The binder covers a mostly helical surface of bacterial large ribosomal subunit protein uL18, where leucines and alanines lie among charged and polar side chains.

Target sequence: MDKNKKLQSKRLRRRRHVRNKLRGSADQPRLCIQRTLKHFACQVVDDQAGKTLLSASTRDKTVRDQVKAGGNCDAAALVGKLVAEKAAEAGVKTVKLDRGHNKYHGRVKAFADAAREAGLQF

Starting nanobody (VHH): QLQLVESGGGLVQAGGSMRLSCAASRNIRIYILGWHRQAPGKQRELVAKIFARYTDYADSVKGRFTISRDNTKNTVYLQMNSLKVEDTAVYYCAAFSLLYNRYYWGQGTQVTVSS

Structure prediction before any mutation:
């Protein structure tokens, strides 16, 4: 295996390892997030079943009606509260947080803190 | 069902202070909590709201009013300082459920600010 294929193989093993730690199941699904300049969204995913169990977004009317804009920490916190309440109603108590490339501050922190305060464990 | 009961209203002189309380019949953690007011001849307006550690205020009350909550007592407060005659209104406690897209309202408490 030449240097380039060995390096690529090492990078793939690292990606698989991180991905495996974050794989969701029915008992502990993966909570993933997407943020854009104007919006914040999340999904609760059962990777073993290949389906999204729950979602919440600043595009949801109930969230949009409570904030002036979708791109701030207030809006992210409401999304966190909403998904945590949906999870509780669906019997999902514990998730694995998948931040992707998002750092744990600002909107992501606001989202996570609000979700935990509403009872979601991660 | 969730019930909200306001207290602490009354008559106060301009420049004075007053604290409103709102007792909830159940756990308030799951709601966006707020205070709204309705002055004579005007529409009900948002004064302040609180969710988790985030607060938002109407521009007319910023720096003078503070919303807070005590989750262990299921109570929401509005501390009103530097009161003005324009603050005279019926003040309503509100709780909003995002999940059910529904407001729950108290019956209101009168605040009258005299010059």
């Amino acid at each position: 295996m030449d240097k380039n294929k060995k390096l690529q193989s090492k990078r793939l093993r690292r990606r698989r390892h991180v991905r495996n730690k974050l794989r969701g199941s029915a008992d502990q699904p993966r909570l993933c997030i997407q943020r854009t300049l104007k919006h914040f969204a999340c999904q609760v995913v059962d990777d073993q079943a290949g389906k999204t169990l729950l979602s919440a977004s600043t595009r949801d009317k109930t969230v949009r009606d409570q904030v002036k804009a979708g791109g701030n920490c207030d809006a992210a916190a409401l999304v966190g509260k909403l998904v945590a309440e949906k999870a509780a109603e669906a019997g999902v108590k514990t998730v694995k947080l998948d931040r992707g490339h998002n750092k744990y501050h600002g909107r992501v922190k606001a989202f996570a803190d609000a979700a935990r305060e509403a009872g979601l464990q991660f | 069902q969730l019930q909200l009961v306001e207290s602490g209203g009354g008559l106060v002189q301009a420049g004075g202070s007053m604290r409103l309380s709102c007792a909830a019949s159940r756990n308030i953690r799951i709601y966006i909590l707020g205070w709204h007011r309705q002055a004579p001849g005007k529409q009900r307006e948002l004064v302040a709201k609180i969710f988790a550690r985030y607060t938002d205020y109407a521009d007319s009350v910023k720096g003078r009013f503070t919303i807070s909550r005590d989750n262990t007592k299921n109570t929401v407060y509005l501390q009103m300082n530097s009161l003005k005659v324009e603050d005279t209104a019926v003040y309503y406690c509100a709780a909003f459920s995002l999940l059910y897209n529904r407001y729950y309202w108290g019956q209101g408490t009168q605040v009258t600010v005299s010059s």

Every structure and effect on binding here is a prediction model's best guess, and nothing has been measured. Numbering runs sequentially along each chain, with no antibody scheme. Each candidate makes swaps in the parent sequence, the best design so far.

## Candidate 1: R29H

R29, in the binder's CDR1, only grazes target K81 and E117. Honestly, the R29H mutant looks like a wash in the prediction, and the parent sequence stays. The histidine makes a backbone hydrogen bond to K81 and rests against target E117 and A118, with no evident benefit.

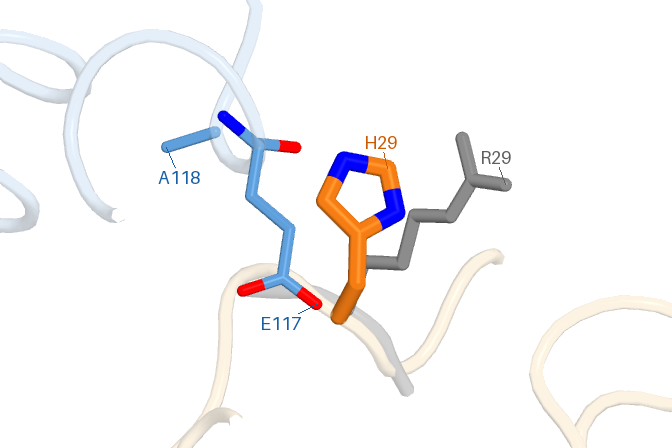
R29H beside target E117 and A118, with the old side chain gray, the new one orange and target residues blue. Only one of the repeated predictions is pictured each time, with dashes for its possible hydrogen bonds; only those that persist from model to model count as bonds in the text.

## Candidate 2: L98I

L98, in CDR3, sits against target T62, L78, K81 and L82. For L98I, the model expects binding to rise, and this becomes the parent sequence. Isoleucine trades K81 for target V63, so its branched shape may suit this largely hydrophobic patch.

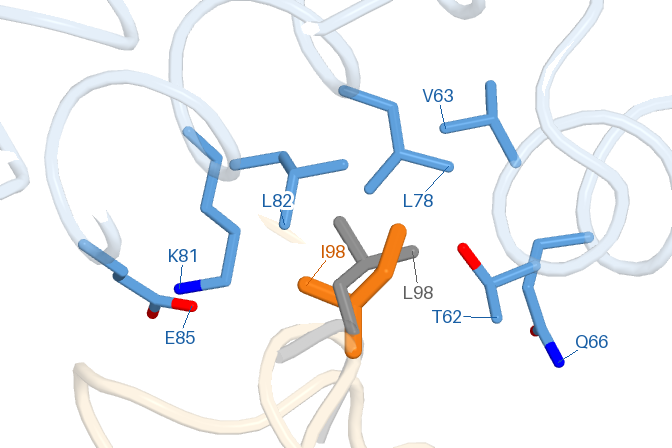
L98I among target T62, V63, L78, K81 and L82.

## Candidate 3: L99R

Binder L99 lies along target E85 and K86. For the L99R variant, the predicted strength of binding shrinks sharply. The model cannot place the binder reliably, so no contacts explain the loss. Leucine may fit the nonpolar stems of these charged residues better.

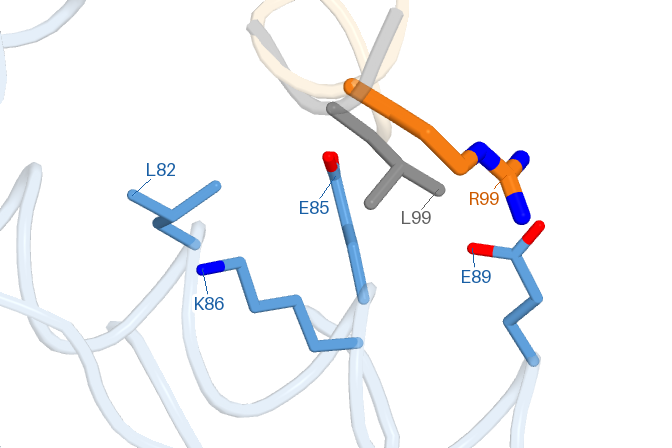
L99R near target L82, E85, K86 and E89.

## Candidate 4: Y103F

Y103, in CDR3, just brushes target Q66. Judged against the parent sequence, the Y103F variant's modelled hold is looser. Phenylalanine finds no lasting contact. CDR1 gains some packing, but binder I30 loses its backbone bond to target K81, and binder D56 its salt bridge to target K68. The hydroxyl may matter indirectly.

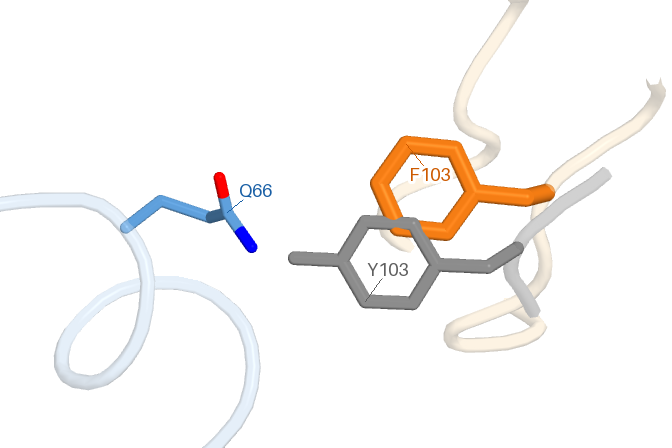
Y103F beside target Q66.

## Candidate 5: Y54S

Y54, in CDR2, covers target C73, D74 and A77. Carrying Y54S, the nanobody is predicted to bind more weakly than the parent sequence. Serine hydrogen-bonds to D74, but the ring's packing goes, as do polar links to target Q66, K68 and K81. Here the new bond apparently cannot cover the losses.

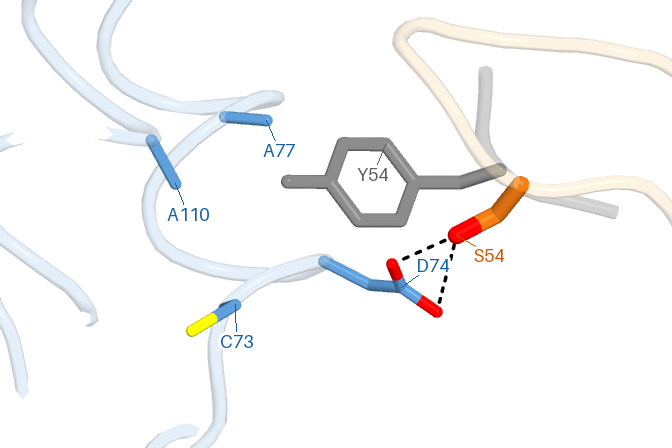
Y54S near target C73, D74 and A77.

## Candidate 6: K49M

K49, in CDR2, hydrogen-bonds to both the backbone and side chain of target Q66. The K49M mutant looks like a large step backward in the model. No dependable pose emerges. Methionine has similar length but lacks the charged amino group, which may help position this binder.

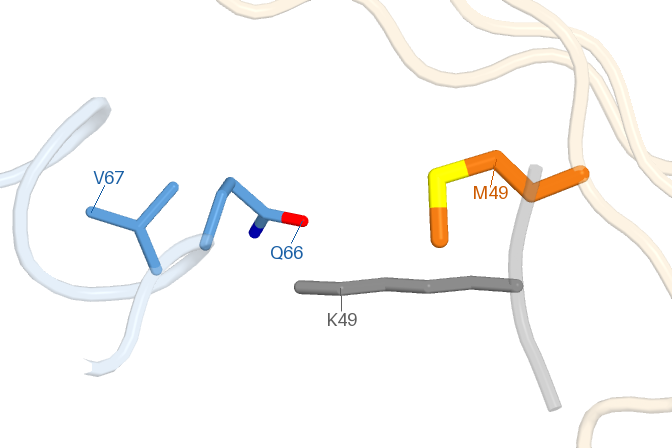
K49M beside target Q66 and V67.

## Candidate 7: K49Y/F96Y/I98M

Binder K49 and F96 both meet target Q66, while binder I98 occupies the patch around target L78 and L82. For K49Y/F96Y/I98M, the model expects binding to fall steeply. The binder's placement is uncertain. Losing the lysine could be enough, but the swaps cannot be separated.

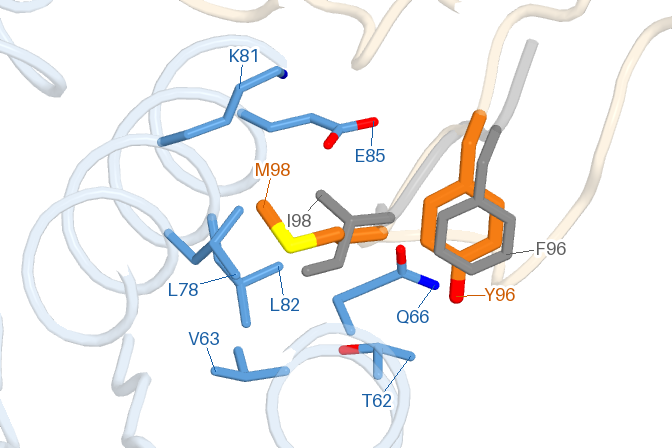
I98M and F96Y near target T62, Q66, L78 and L82.

## Candidate 8: R29H/F51L/I98L

Binder R29 has a backbone bond to target K81, CDR2's F51 lies on target A77 and L78, and binder I98 touches target T62, V63, L78 and L82. For the R29H/F51L/I98L variant, computed binding strength grows, and all three swaps enter the parent sequence.

H29 keeps the bond and adds target E117, while L51 keeps L78. L98 gives up V63 but gains backbone bonds to target T62 and E85. Binder K49 loses its Q66 bonds. The loops may be settling differently, and no single swap can take the credit.

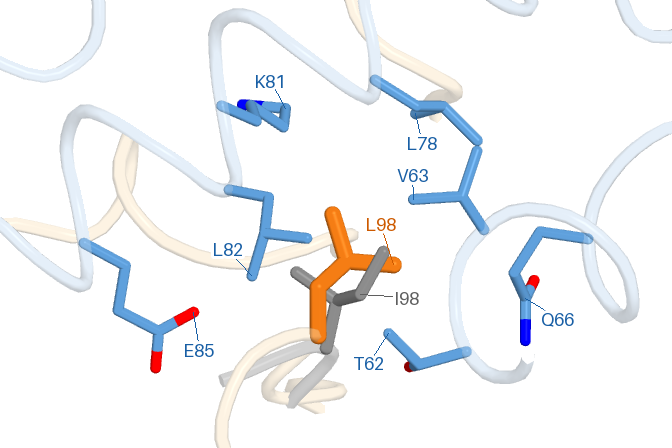
I98L among target T62, L78, L82 and E85.

## Candidate 9: N27F/Y54R/S97Y

Binder N27 hydrogen-bonds to the backbone of target A118, Y54 leans on target D74, and S97 hydrogen-bonds to target E85. Against the parent sequence, this variant's predicted hold is neither firmer nor looser, so nothing carries forward. F27 loses steady contact, R54 forms a salt bridge with D74, and Y97 rests on E85 and bonds to target E89. Gains and losses may cancel.

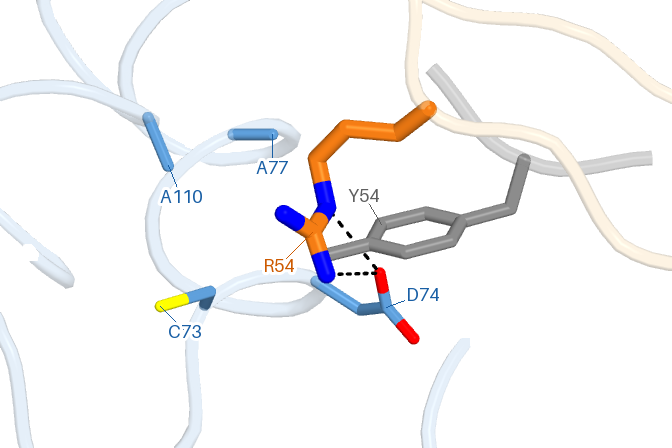
Y54R near target C73 and D74.

## Candidate 10: S97Y

Here only S97, CDR3's hydrogen-bond partner for target E85, changes. Carrying S97Y, the nanobody is expected to be a far weaker binder. The ring lies against E85 without bonding to it, suggesting that a small donor fits better. The other swaps in candidate 9 apparently offset this cost.

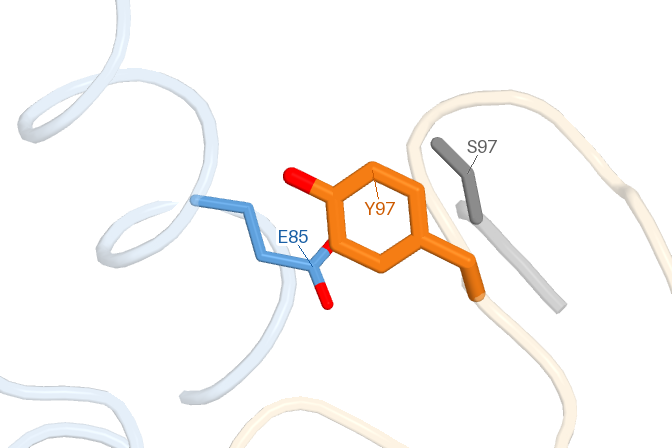
S97Y beside target E85.

## Candidate 11: L98R

Binder L98 nestles against target T62, L78 and L82, with backbone bonds to target T62 and E85. Honestly, the modelled L98R mutant looks like a major step backward. It has no trustworthy pose, plausibly because burying a charge against two leucines is costly.

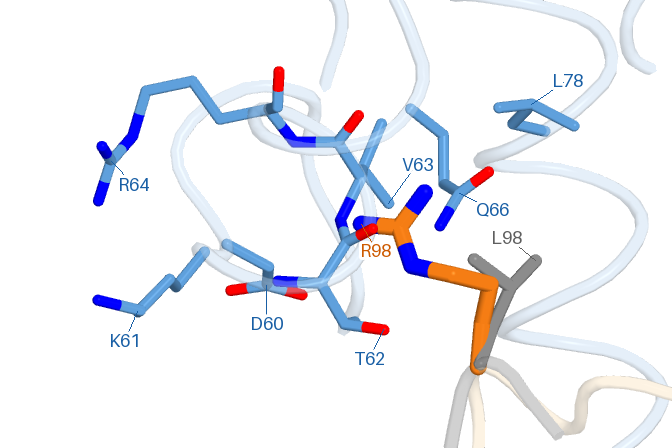
L98R, laid onto the earlier design's pose, near target T62, V63, R64 and L78.

## Candidate 12: L51D

Binder L51 rests on target L78. For L51D, the model expects binding to fall a long way. Aspartate leaves L78 and only skims target K81, although binder R53 gains a salt bridge to target D74. A carboxylate is probably a poor partner for this nonpolar spot.

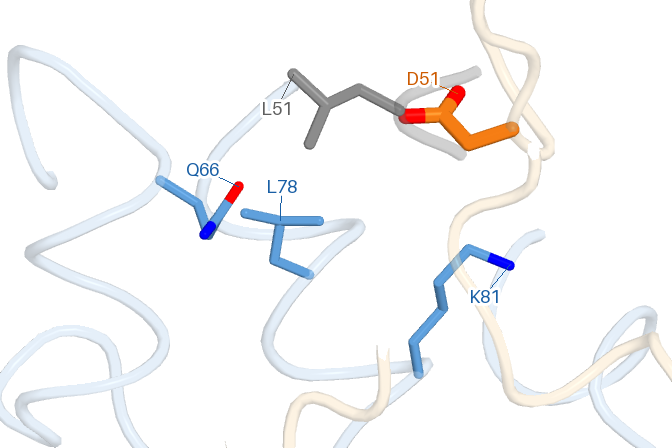
L51D near target Q66, L78 and K81.

## Candidate 13: S97P/L98F/L99I

All three original CDR3 residues hydrogen-bond to target E85, and the leucines cover target T62, L78, L82, K86 and E89. For the S97P/L98F/L99I variant, predicted binding strength shrinks drastically. No reliable pose identifies the cause. Proline removes a donor and constrains the loop, while the other swaps may spoil its fit.

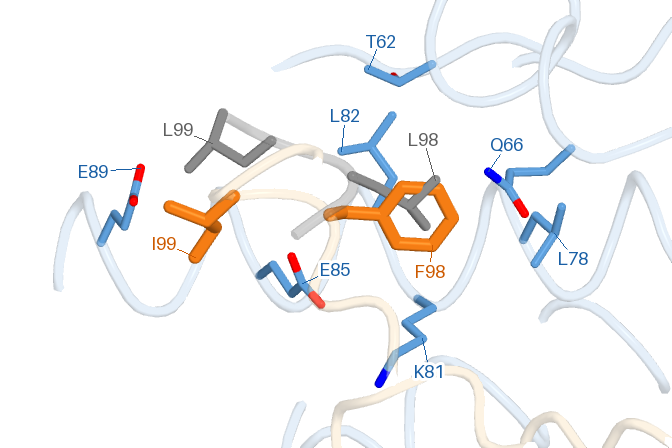
L98F and L99I near target L78, L82, E85 and E89.

## Candidate 14: Y54S

In the current parent sequence, binder Y54 touches only target D74. Judged against it, the Y54S variant's computed hold is firmer, and the swap is kept. Serine bonds to D74 through both backbone and side chain, while binder R53 gains a backbone bond to D74 and contact with target A110. Compared with candidate 5, the ring has less packing to lose, and removing it may let CDR2 move closer.

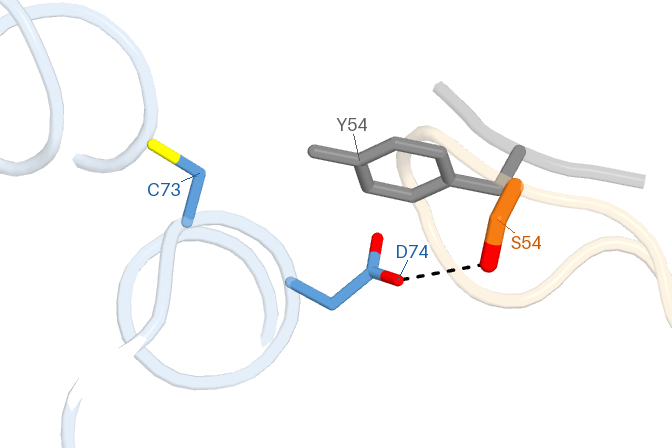
Y54S beside target C73 and D74.

## Candidate 15: N27S/Y31W/L99R

Binder N27 now bonds to the backbone of target E117, Y31 makes a backbone bond to target K81, and L99 spans target E85, K86 and E89. Carrying N27S/Y31W/L99R, the nanobody is predicted to be weaker than the parent sequence. R99 forms a salt bridge with E89, but S27 has no stable contact and W31 hardly reaches K81. Lost hydrogen bonds, including binder S97's to E85, may outweigh the gain.

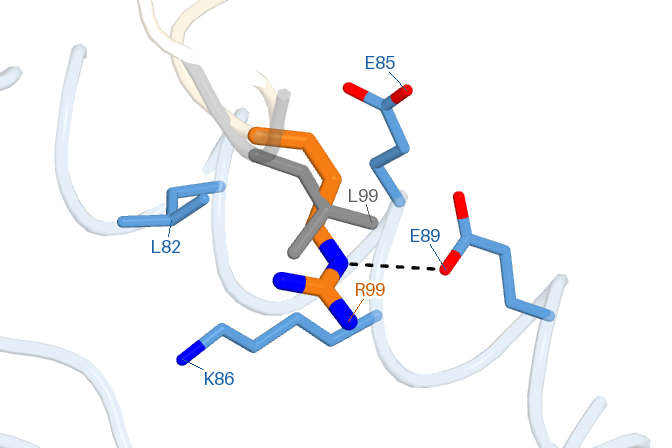
L99R among target L82, E85, K86 and E89.

## Candidate 16: A52K

A52, in CDR2, lightly touches target D74, A77, L78 and K81. The A52K mutant looks like a wash to the model and is not kept. Lysine adds a backbone bond to D74 and leans on A77, perhaps balanced by binder R53 losing target A110.

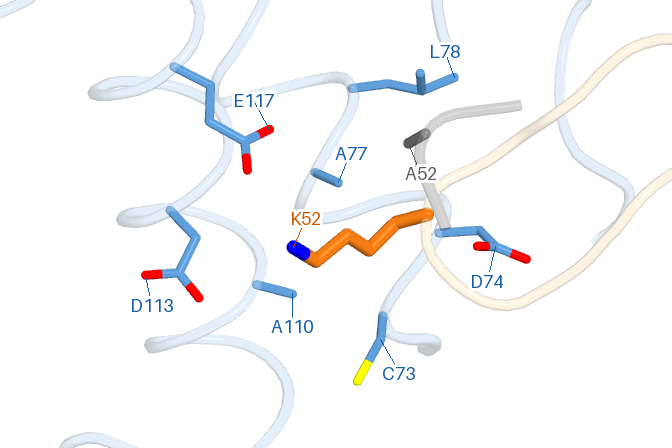
A52K near target D74, A77 and A110.

## Candidate 17: I30L/Y31W/S54Y

Binder I30 contacts target E85 and A118, Y31 bonds to target K81, and S54 to target D74. For I30L/Y31W/S54Y, the model expects binding to fall. L30 shifts to target K81 and A114, W31 lies on K81, and Y54 moves to target K68. Trading hydrogen bonds for packing may be the cost, and undoing Y54S probably contributes.

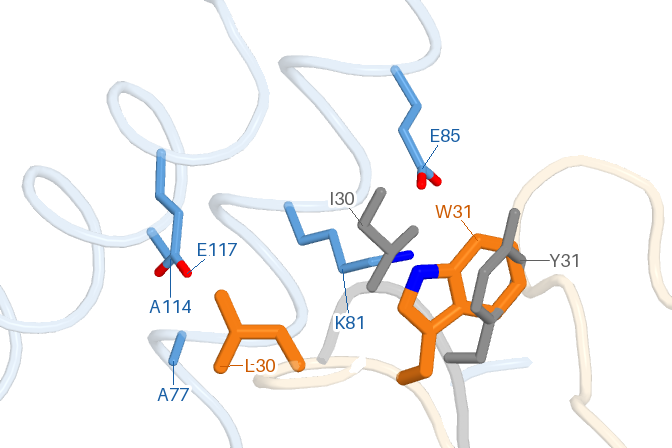
I30L and Y31W near target K81, E85 and A114, with the old binder laid onto the new pose.

## Candidate 18: H29R

Binder H29 makes a backbone bond to target K81 and rests on target E117. For the H29R variant, the modelled strength of binding shrinks. Arginine keeps both contacts, but binder N27 and Y31 lose their hydrogen bonds and L51 leaves target L78. Histidine, neutral in candidate 1, seems here to help seat other binder residues.

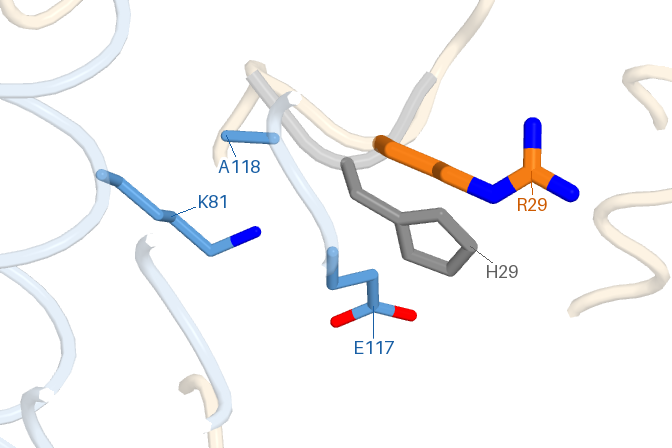
H29R near target K81, E117 and A118.

## What this surface wants

The best design is candidate 14, which differs from the start by R29H/F51L/Y54S and is predicted to bind far better, with a confidently modelled interface.

Final sequence: QLQLVESGGGLVQAGGSMRLSCAASRNIHIYILGWHRQAPGKQRELVAKILARSTDYADSVKGRFTISRDNTKNTVYLQMNSLKVEDTAVYYCAAFSLLYNRYYWGQGTQVTVSS

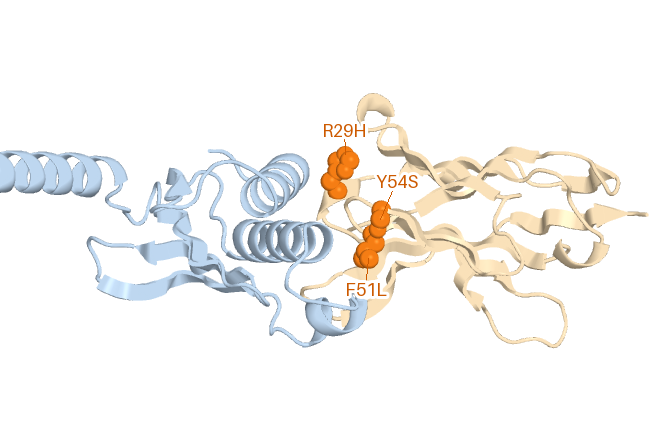
The final complex, with the target pale blue, the binder pale orange and side chains that differ from the start as orange spheres.

The predictions favor an aliphatic core over target L78 and L82, with leucine or isoleucine at binder position 98 and leucine at 51, alongside the unvaried I32. Next to it, they favor leucine at 99 across target E85, K86 and E89.

Around that core they favor hydrogen bonds: binder S97 to target E85, K49 to target Q66, and the CDR1 backbone to target K81. Histidine at binder 29 and serine at 54, facing target D74, help only in the later parent sequences, so a swap is worth retesting once its surroundings change.

The predictions argue against arginine at binder 98 or 99, aspartate at 51, replacing K49, and making S97Y or Y103F alone. New salt bridges to the target's acidic residues do not guarantee better predicted binding, so each is best weighed against the contacts lost elsewhere.